# Designing an antibody Fv against a cupin domain protein

The target is a cupin domain-containing protein from Oscillatoriaceae: MNKSKINLGLEELKKEWEQKGFKCEIYQTNSVESWSNPGHKTDEFIILIEGEMEIYFQGQTYYPPIGEIFKIPAKVPHKTRYGNSTCLYWIYAFDWQWNEDGVGIEEGKIRSPKVKSGASHICKKVP

The starting Fv, numbered sequentially along each chain: VH: QVQLQESGPGLVKPSETLSLTCTVSGFSVTSYVLHWVRQAPGKGLEWLGVIRFGINTYYNTPFTSRLTISVDTSKNQFSLKLSSVTAADTAVYYCAREGSDYFSHWGQGTLVTVSS VL: EIVLTQSPDFQSVTPKEKVTITCRASQSVKEFLHWYQQKPDQSPKLLIKHANRLESGIPSRFSGSGSGTDFTLTINSLEAEDAATYYCQQYYDHIATFGQGTKLEIK

Computed backbone of the complex, before any changes:
């Protein structure tokens, strides 16, 4: 993915990424979230729209800037943390579910992480 | 249902190696982040180290030269070895499963006494 | 390493009263601070995760608040069964740490 395309809207991203076999969705939080995954089969990409996040893998912590595509490599154990007003494009081609502790537990089922909603904090505008 | 159970000798001689095993059920040792924590009698909780998804280990600074955490996937167990023990290593030892940054499930704990 | 300092170390409390325990981190852990209850001869039990989220099965009289470096555990109507030692914990960096503990006793 070329970083110069980070301002595409969701529908344009879906068209581009679905041709490559990826799903593209909005993921948003209304509370602080932390997720762990033992490593999934395919690459995962995240484009932060609003808020903040941290990504830890291979001994390093990354702080993706808003609008910049970030790759989580296939088969690498990782942890993600999200602030309580975070919104992002989530681009993925795997089937996982996460348990109530935010740990990926099963391959082959489509699940989005459950987001604990507080009062309605919504992505301001999807480009 | 998720369970963790520590086992091993309750008495270890000074200078020898303390060796404990945590047997888990209801999940695979390679699918979770698993920790060892200890508590000296009358004292607080002390984190020892972690093994992530059966692969990556990291140890608390005072223990880096003495501690080994490993897995046995065929038995669904993970283990602690602490070499060159002294009386200061006398404690209740817990194995724990991490949720995400917190410890959601704990074993019952096992007391290990280091004494001649 | 992130040091967690709890206050008070010990408190003798009356049933039905509100109890507040604090935890101060030596550097920011954002909201990634957790609370445990430990009764004599038992394993720690998770109460609060991510500063303010109550663990399933924990009574609603327990609550947590704070972010950054300053955190509070509150028991809003103390029950006799709440006599225990309470610990805060973080695993924001590569080394997990616990506070030194706060022991609550019933008067």
């Amino acid at each position: 993915m070329n970083k110069s395309k980070i301002n595409l809207g969701l529908e344009e991203l879906k068209k581009e990424w679905e041709q490559k076999g990826f799903k593209c969705e909005i993921y948003q939080t209304n509370s602080v979230e932390s997720w762990s995954n033992p490593g999934h089969k395919t690459d995962e990409f995240i484009i932060l729209i609003e808020g903040e996040m941290e990504i830890y893998f291979q001994g390093q912590t990354y702080y993706p800037p808003i609008g910049e595509i970030f790759k989580i490599p296939a088969k690498v154990p990782h942890k993600t943390r999200y602030g309580n007003s975070t919104c992002l494009y989530w681009i993925y081609a795997f089937d996982w579910q996460w348990n109530e502790d935010g740990v990926g537990i099963e391959e082959g089922k489509i699940r989005s992480p459950k987001v604990k909603s507080g009062a309605s904090h919504i992505c301001k505008k999807v480009p | 249902q998720v369970q963790l159970q520590e086992s091993g000798p309750g008495l270890v001689k000074p200078s020898e190696t303390l060796s404990l095993t945590c047997t888990v059920s209801g999940f695979s040792v390679t699918s979770y982040v698993l920790h060892w924590v200890r508590q000296a009698p009358g004292k607080g909780l002390e984190w020892l180290g972690v093994i992530r998804f059966g692969i990556n280990t990291y140890y608390n600074t005072p223990f880096t030269s003495r501690l080994t955490i490993s897995v046995d996937t065929s038995k669904n167990q993970f283990s602690l070895k602490l070499s060159s023990v002294t009386a200061a290593d006398t404690a209740v030892y817990y194995c724990a499963r991490e949720g995400s940054d917190y410890f959601s499930h704990w074993g019952q704990g096992t007391l290990v006494t280091v004494s001649s | 390493e992130i040091v967690l300092t709890q206050s008070p170390d010990f408190q003798s409390v009356t049933p039905k009263e509100k109890v507040t325990i604090t935890c101060r981190a030596s550097q920011s852990v954002k909201e990634f601070l957790h609370w445990y209850q430990q009764k004599p001869d038992q394993s720690p039990k998770l109460l609060i995760k991510h500063a303010n989220r109550l663990e399933s099965g924990i009574p609603s009289r327990f609550s947590g608040s704070g972010s950054g470096t300053d955190f509070t555990l509150t028991i809003n109507s103390l029950e006799a069964e709440d006599a225990a030692t309470y610990y805060c914990q973080q695993y924001y960096d590569h080394i997990a740490t616990f506070g030194q503990g706060t022991k609550l006793e019933i008067k």

All structures and binding effects here are computed rather than measured.

## Step 1: light-chain Phe32→Ile

Light-chain Phe32, in CDR-L1, rests against target Val32, Ser34 and Arg81. With isoleucine there, computed binding goes down, and the starting design remains the parent. The variant has no reliable binding pose, which suggests that this parent depends on the ring's broad surface.

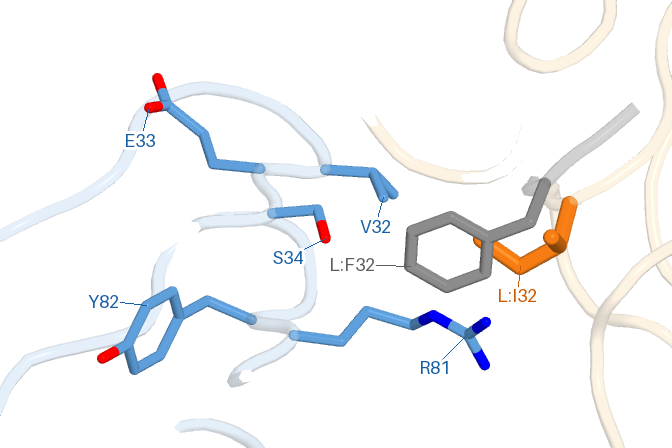
Light-chain Phe32→Ile, with the old side chain in gray, the new one in orange, and target residues including Val32, Ser34 and Arg81 in blue. In every panel, a dashed line is a polar contact in that particular model; the text follows the consensus of the predictions, so the two can differ.

## Step 2: heavy-chain Phe53→Arg

In CDR-H2, heavy-chain Phe53 lies against target Asn37, Pro38 and Pro77. Arginine is predicted to be strongly deleterious and is dropped. The complex cannot be modelled with confidence. Aromatic rings stack well on prolines, and a flexible, charged side chain is probably a poor substitute.

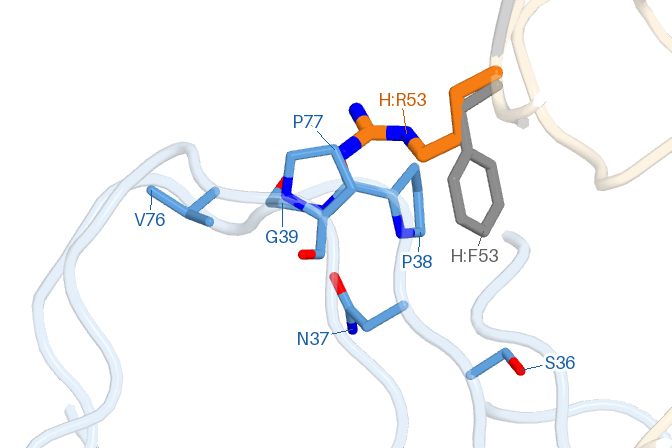
Heavy-chain Phe53→Arg, laid onto the parent's pose beside target Asn37, Pro38 and Pro77.

## Step 3: light-chain Glu31→Gln

Light-chain Glu31, in CDR-L1, touches target Val32, and glutamine offers the same shape without the charge. Computed binding goes up, making this the new parent. Gln31 keeps the contact, and light-chain His50 joins it on Val32. A neutral amide is likely easier to hold against a hydrophobic side chain than a carboxylate is.

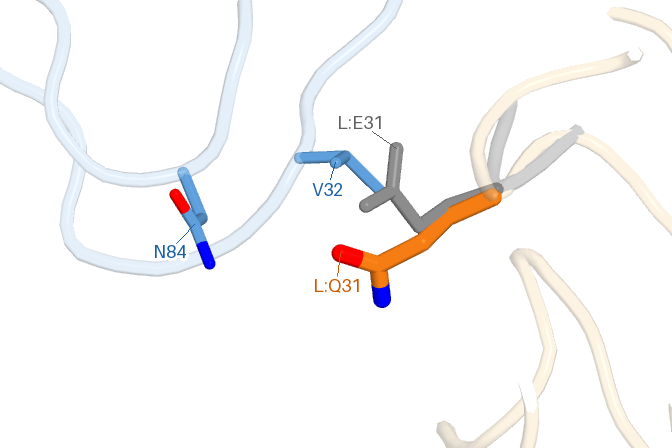
Light-chain Glu31→Gln, with target Val32 and Asn84.

## Step 4: heavy-chain Val29→Ile

Heavy-chain Val29, in CDR-H1, has no lasting contact with the target. Enlarging it to isoleucine sends computed binding sharply down, so valine stays. No dependable pose emerges, and contacts do not explain the loss. The extra bulk may disturb the loop's own packing.

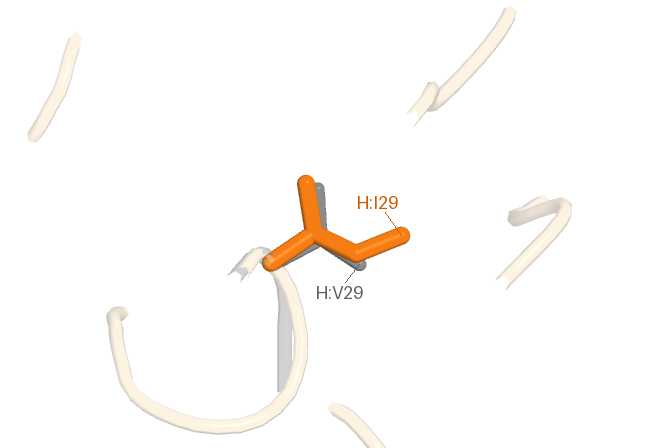
Heavy-chain Val29→Ile, laid onto the parent's pose, with no target residue near enough to draw.

## Step 5: light-chain Phe32→Ile

In the parent carrying Gln31, light-chain Phe32 touches target Val32 and Arg81. The change to isoleucine is predicted to be deleterious and is not kept. Ile32 reaches only Arg81, while light-chain Tyr92 loses its hydrogen bond to target Glu54 and its packing against Arg81. In this setting, the ring may help position its neighbours.

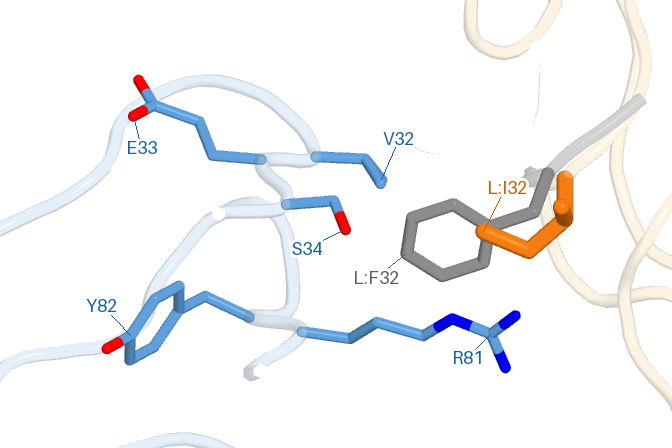
Light-chain Phe32→Ile, with target Val32, Ser34 and Arg81.

## Step 6: heavy-chain Ser100→Met and light-chain Tyr91→Phe

Heavy-chain Ser100, in CDR-H3, sits against target Ser34 and hydrogen-bonds to the backbone of target Asp101. Light-chain Tyr91, in CDR-L3, bonds to target Arg81 through its own backbone.

With both replaced, computed binding goes far down, and the parent stands. The variant's placement is uncertain. Methionine lacks serine's hydroxyl and may crowd the site, whereas phenylalanine could keep a backbone bond, but neither change is tested alone.

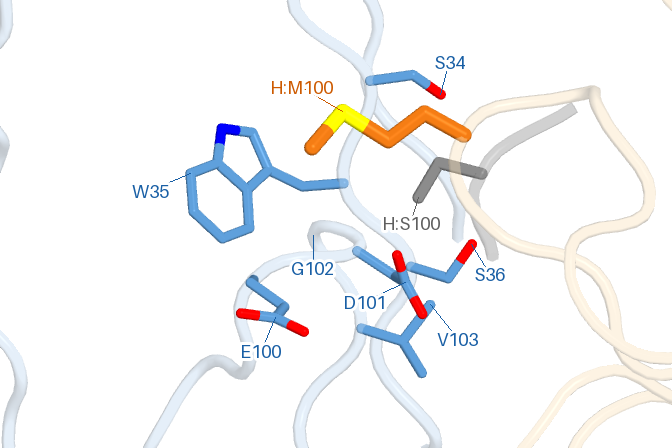
Heavy-chain Ser100→Met, with target Ser34, Trp35 and Asp101.

## Step 7: heavy-chain Tyr32→Arg and Asp101→Ser

Heavy-chain Tyr32, in CDR-H1, hydrogen-bonds to target Asn99 and leans on Val103. Heavy-chain Asp101, in CDR-H3, forms salt bridges with target Lys79 and Arg81.

The pair is predicted to be strongly deleterious and is discarded. No convincing complex results. Removing an acid and adding a base plausibly suits this positive patch poorly, though losing the tyrosine's contacts could matter as much.

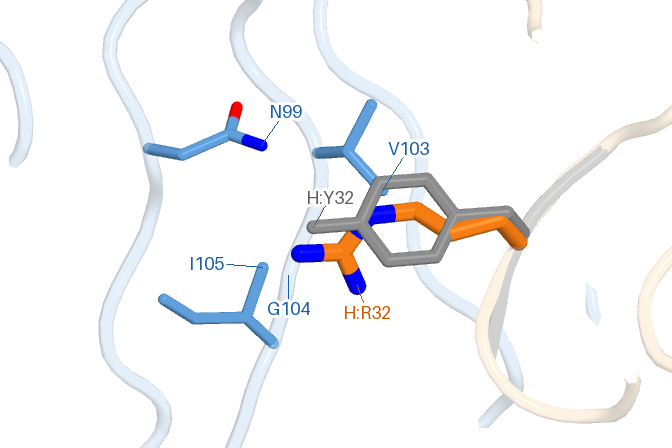
Heavy-chain Tyr32→Arg, laid onto the parent's pose near target Asn99, Val103 and Ile105.

## Step 8: light-chain Gln31→Trp

Light-chain Gln31, which contacts target Val32, becomes a much larger tryptophan. Computed binding goes down, so glutamine remains. Trp31 touches both Val32 and Gly83 on the target, and the contacts alone do not account for the decline. The site may prefer a smaller, polar residue.

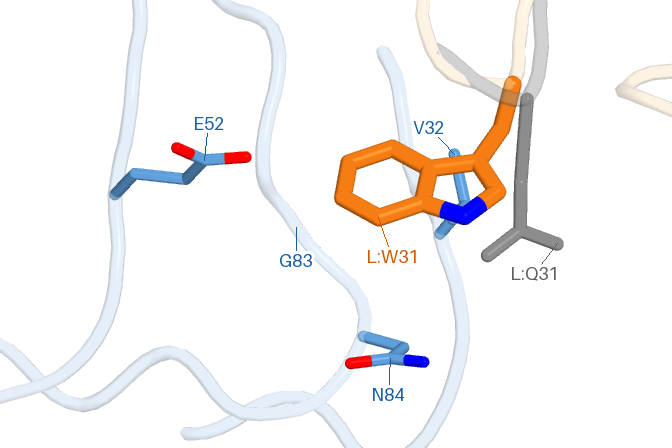
Light-chain Gln31→Trp, with target Val32, Gly83 and Asn84.

## Step 9: heavy-chain Asn56→Phe

Heavy-chain Asn56, in CDR-H2, only grazes target Pro77. Phenylalanine is predicted to be deleterious, leaving the parent unchanged. The ring settles on Pro77 and heavy-chain Tyr32 reaches target Ile105, but light-chain His94 loses contact with target Tyr56. The local gain may come at the cost of fit elsewhere.

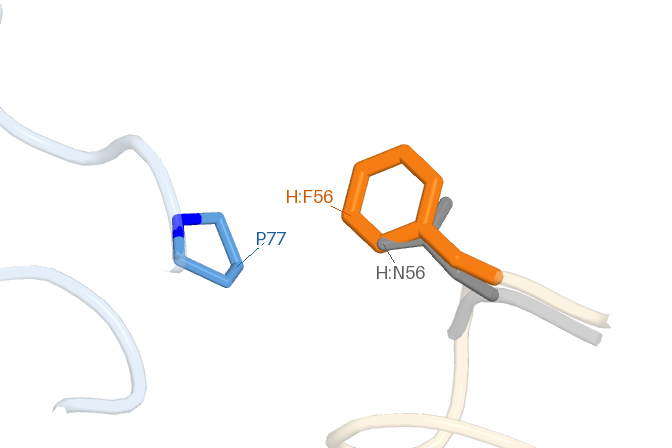
Heavy-chain Asn56→Phe, with target Pro77.

## Step 10: heavy-chain Gly99→Ala and light-chain Asp93→Asn

Heavy-chain Gly99, in CDR-H3, brushes target Ser36, Asp101 and Val103. Light-chain Asp93, in CDR-L3, makes no consistent target contact. Computed binding goes down steeply with the two changes, and the pair is set aside. There is no trustworthy pose to interpret. Either change might alter the shape of its loop.

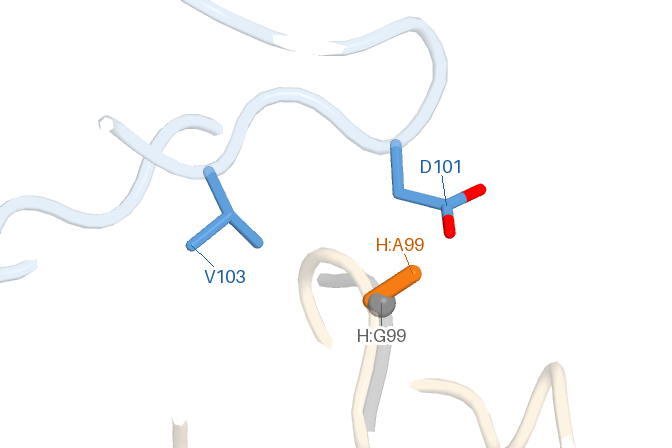
Heavy-chain Gly99→Ala, laid onto the parent's pose beside target Asp101 and Val103.

## Step 11: heavy-chain Arg52→Glu and Gly99→Ala

Heavy-chain Arg52, in CDR-H2, makes only glancing contact with target Tyr56, as heavy-chain Gly99 does with target Ser36, Asp101 and Val103. Together the changes are predicted to be beneficial, and both enter the parent.

Heavy-chain Glu52 hydrogen-bonds to Tyr56 and lies against it, while Ala99 meets target Asp101. New hydrogen bonds link the heavy-chain Ser100 backbone to target Lys79 and light-chain Arg53 to target Ser31, although heavy-chain Asp101 loses its salt bridge to Lys79. Arg52 sits near that lysine in the starting model, so reversing its charge may relieve repulsion. The credit cannot be assigned to either change alone.

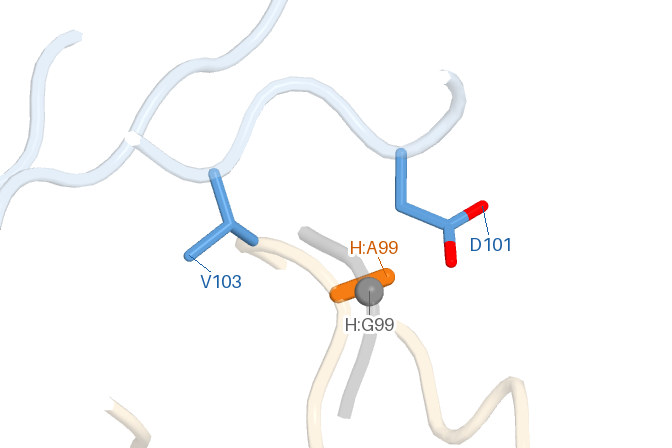
Heavy-chain Gly99→Ala, with target Asp101 and Val103.

## Step 12: light-chain Phe32→Ile

Light-chain Phe32 still rests on target Val32 and Arg81. On changing it to isoleucine, computed binding goes up, and the variant becomes the parent.

Ile32 touches only Arg81, as in step 5, but the surroundings respond differently. Heavy-chain Tyr58 packs against target Gly59 and hydrogen-bonds to its backbone. Heavy-chain Ser100 trades its bond to target Lys79 for one to the Gly102 backbone. Light-chain Lys30 loses a salt bridge to target Glu54, and light-chain His50 leaves target Glu33. Since only the step 11 changes separate this parent from that of step 5, they probably seat the Fv in a way that suits the smaller side chain.

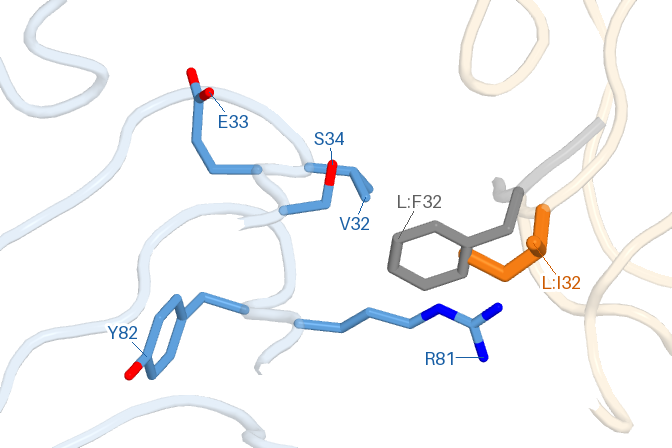
Light-chain Phe32→Ile, with target Val32, Glu33 and Arg81.

## Step 13: heavy-chain Phe53→Ser

Heavy-chain Phe53 now covers target Ser36, Asn37, Pro38, Pro77 and Lys79. Serine is predicted to be highly deleterious, so the ring stays. As with arginine, the Fv cannot be placed reliably. Similar losses with a long and a short polar residue point to a need for aromatic or hydrophobic packing.

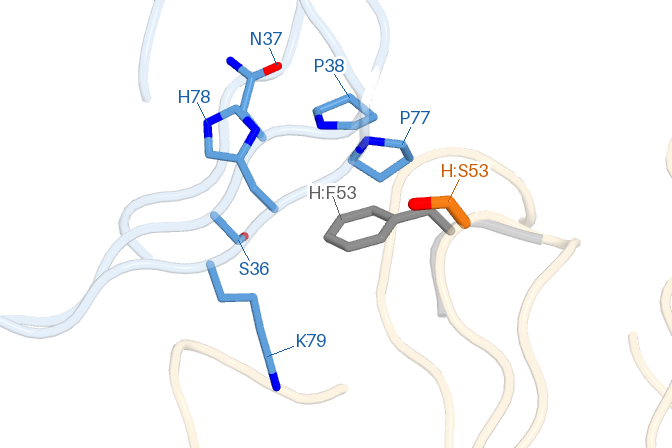
Heavy-chain Phe53→Ser, laid onto the parent's pose near target Pro38, Pro77 and Lys79.

## Step 14: heavy-chain Ser104→Asp and light-chain Glu55→Val

Heavy-chain Ser104, in CDR-H3, lightly touches target Asp101. Light-chain Glu55, in CDR-L2, has no stable target contact, though it lies near the same acid in the starting model. Computed binding goes up with the pair, and both are kept.

Val55 makes no lasting contact either, and Asp104 puts a negative charge close to target Asp101, which would normally be unfavorable. Heavy-chain Ser100 gains a hydrogen bond to target Ser34 and loses the one to Gly102. These contacts do not clearly explain the gain, though removing one acid may offset adding the other.

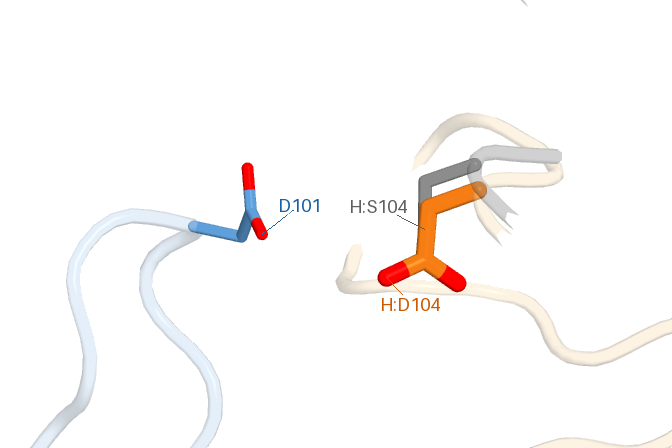
Heavy-chain Ser104→Asp, with target Asp101.

## The final design

The best design comes from step 14, with computed binding far above the start. It carries heavy-chain Arg52→Glu, Gly99→Ala and Ser104→Asp, plus light-chain Glu31→Gln, Phe32→Ile and Glu55→Val.

Its sequence: VH: QVQLQESGPGLVKPSETLSLTCTVSGFSVTSYVLHWVRQAPGKGLEWLGVIEFGINTYYNTPFTSRLTISVDTSKNQFSLKLSSVTAADTAVYYCAREASDYFDHWGQGTLVTVSS VL: EIVLTQSPDFQSVTPKEKVTITCRASQSVKQILHWYQQKPDQSPKLLIKHANRLVSGIPSRFSGSGSGTDFTLTINSLEAEDAATYYCQQYYDHIATFGQGTKLEIK

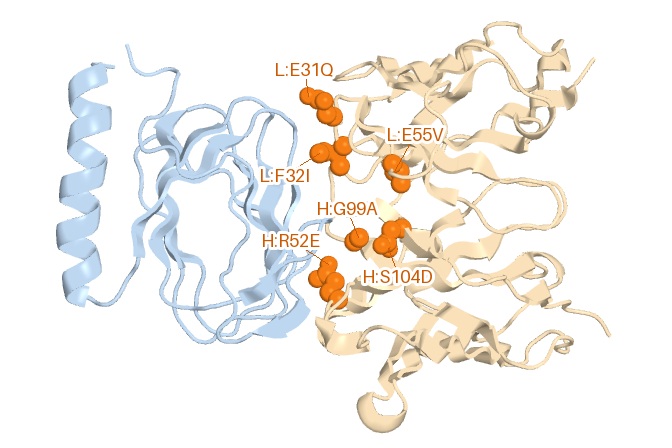
The final complex, with the target in pale blue, the Fv in pale orange, and side chains that differ from the start as orange spheres.

## What this target wants

The predictions favor an aromatic ring at heavy-chain 53 against target Pro38 and Pro77, along with matched charges. Heavy-chain Glu98 and Asp101 pair with target Lys79 and Arg81, while light-chain Lys30, Lys49 and Arg53 pair with target Glu52, Asp101 and Glu33, respectively.

They also favor keeping the hydrogen-bonding heavy-chain Tyr32, Ser100 and Tyr102, and placing a neutral amide at light-chain 31 beside target Val32. Heavy-chain Glu52, facing target Tyr56, is favored together with Ala99, and light-chain Ile32 helps only once that pair is present.

The predictions argue against polar replacements for heavy-chain Phe53, extra bulk at heavy-chain 29, and large aromatics at heavy-chain 56 or light-chain 31, even where they add contacts.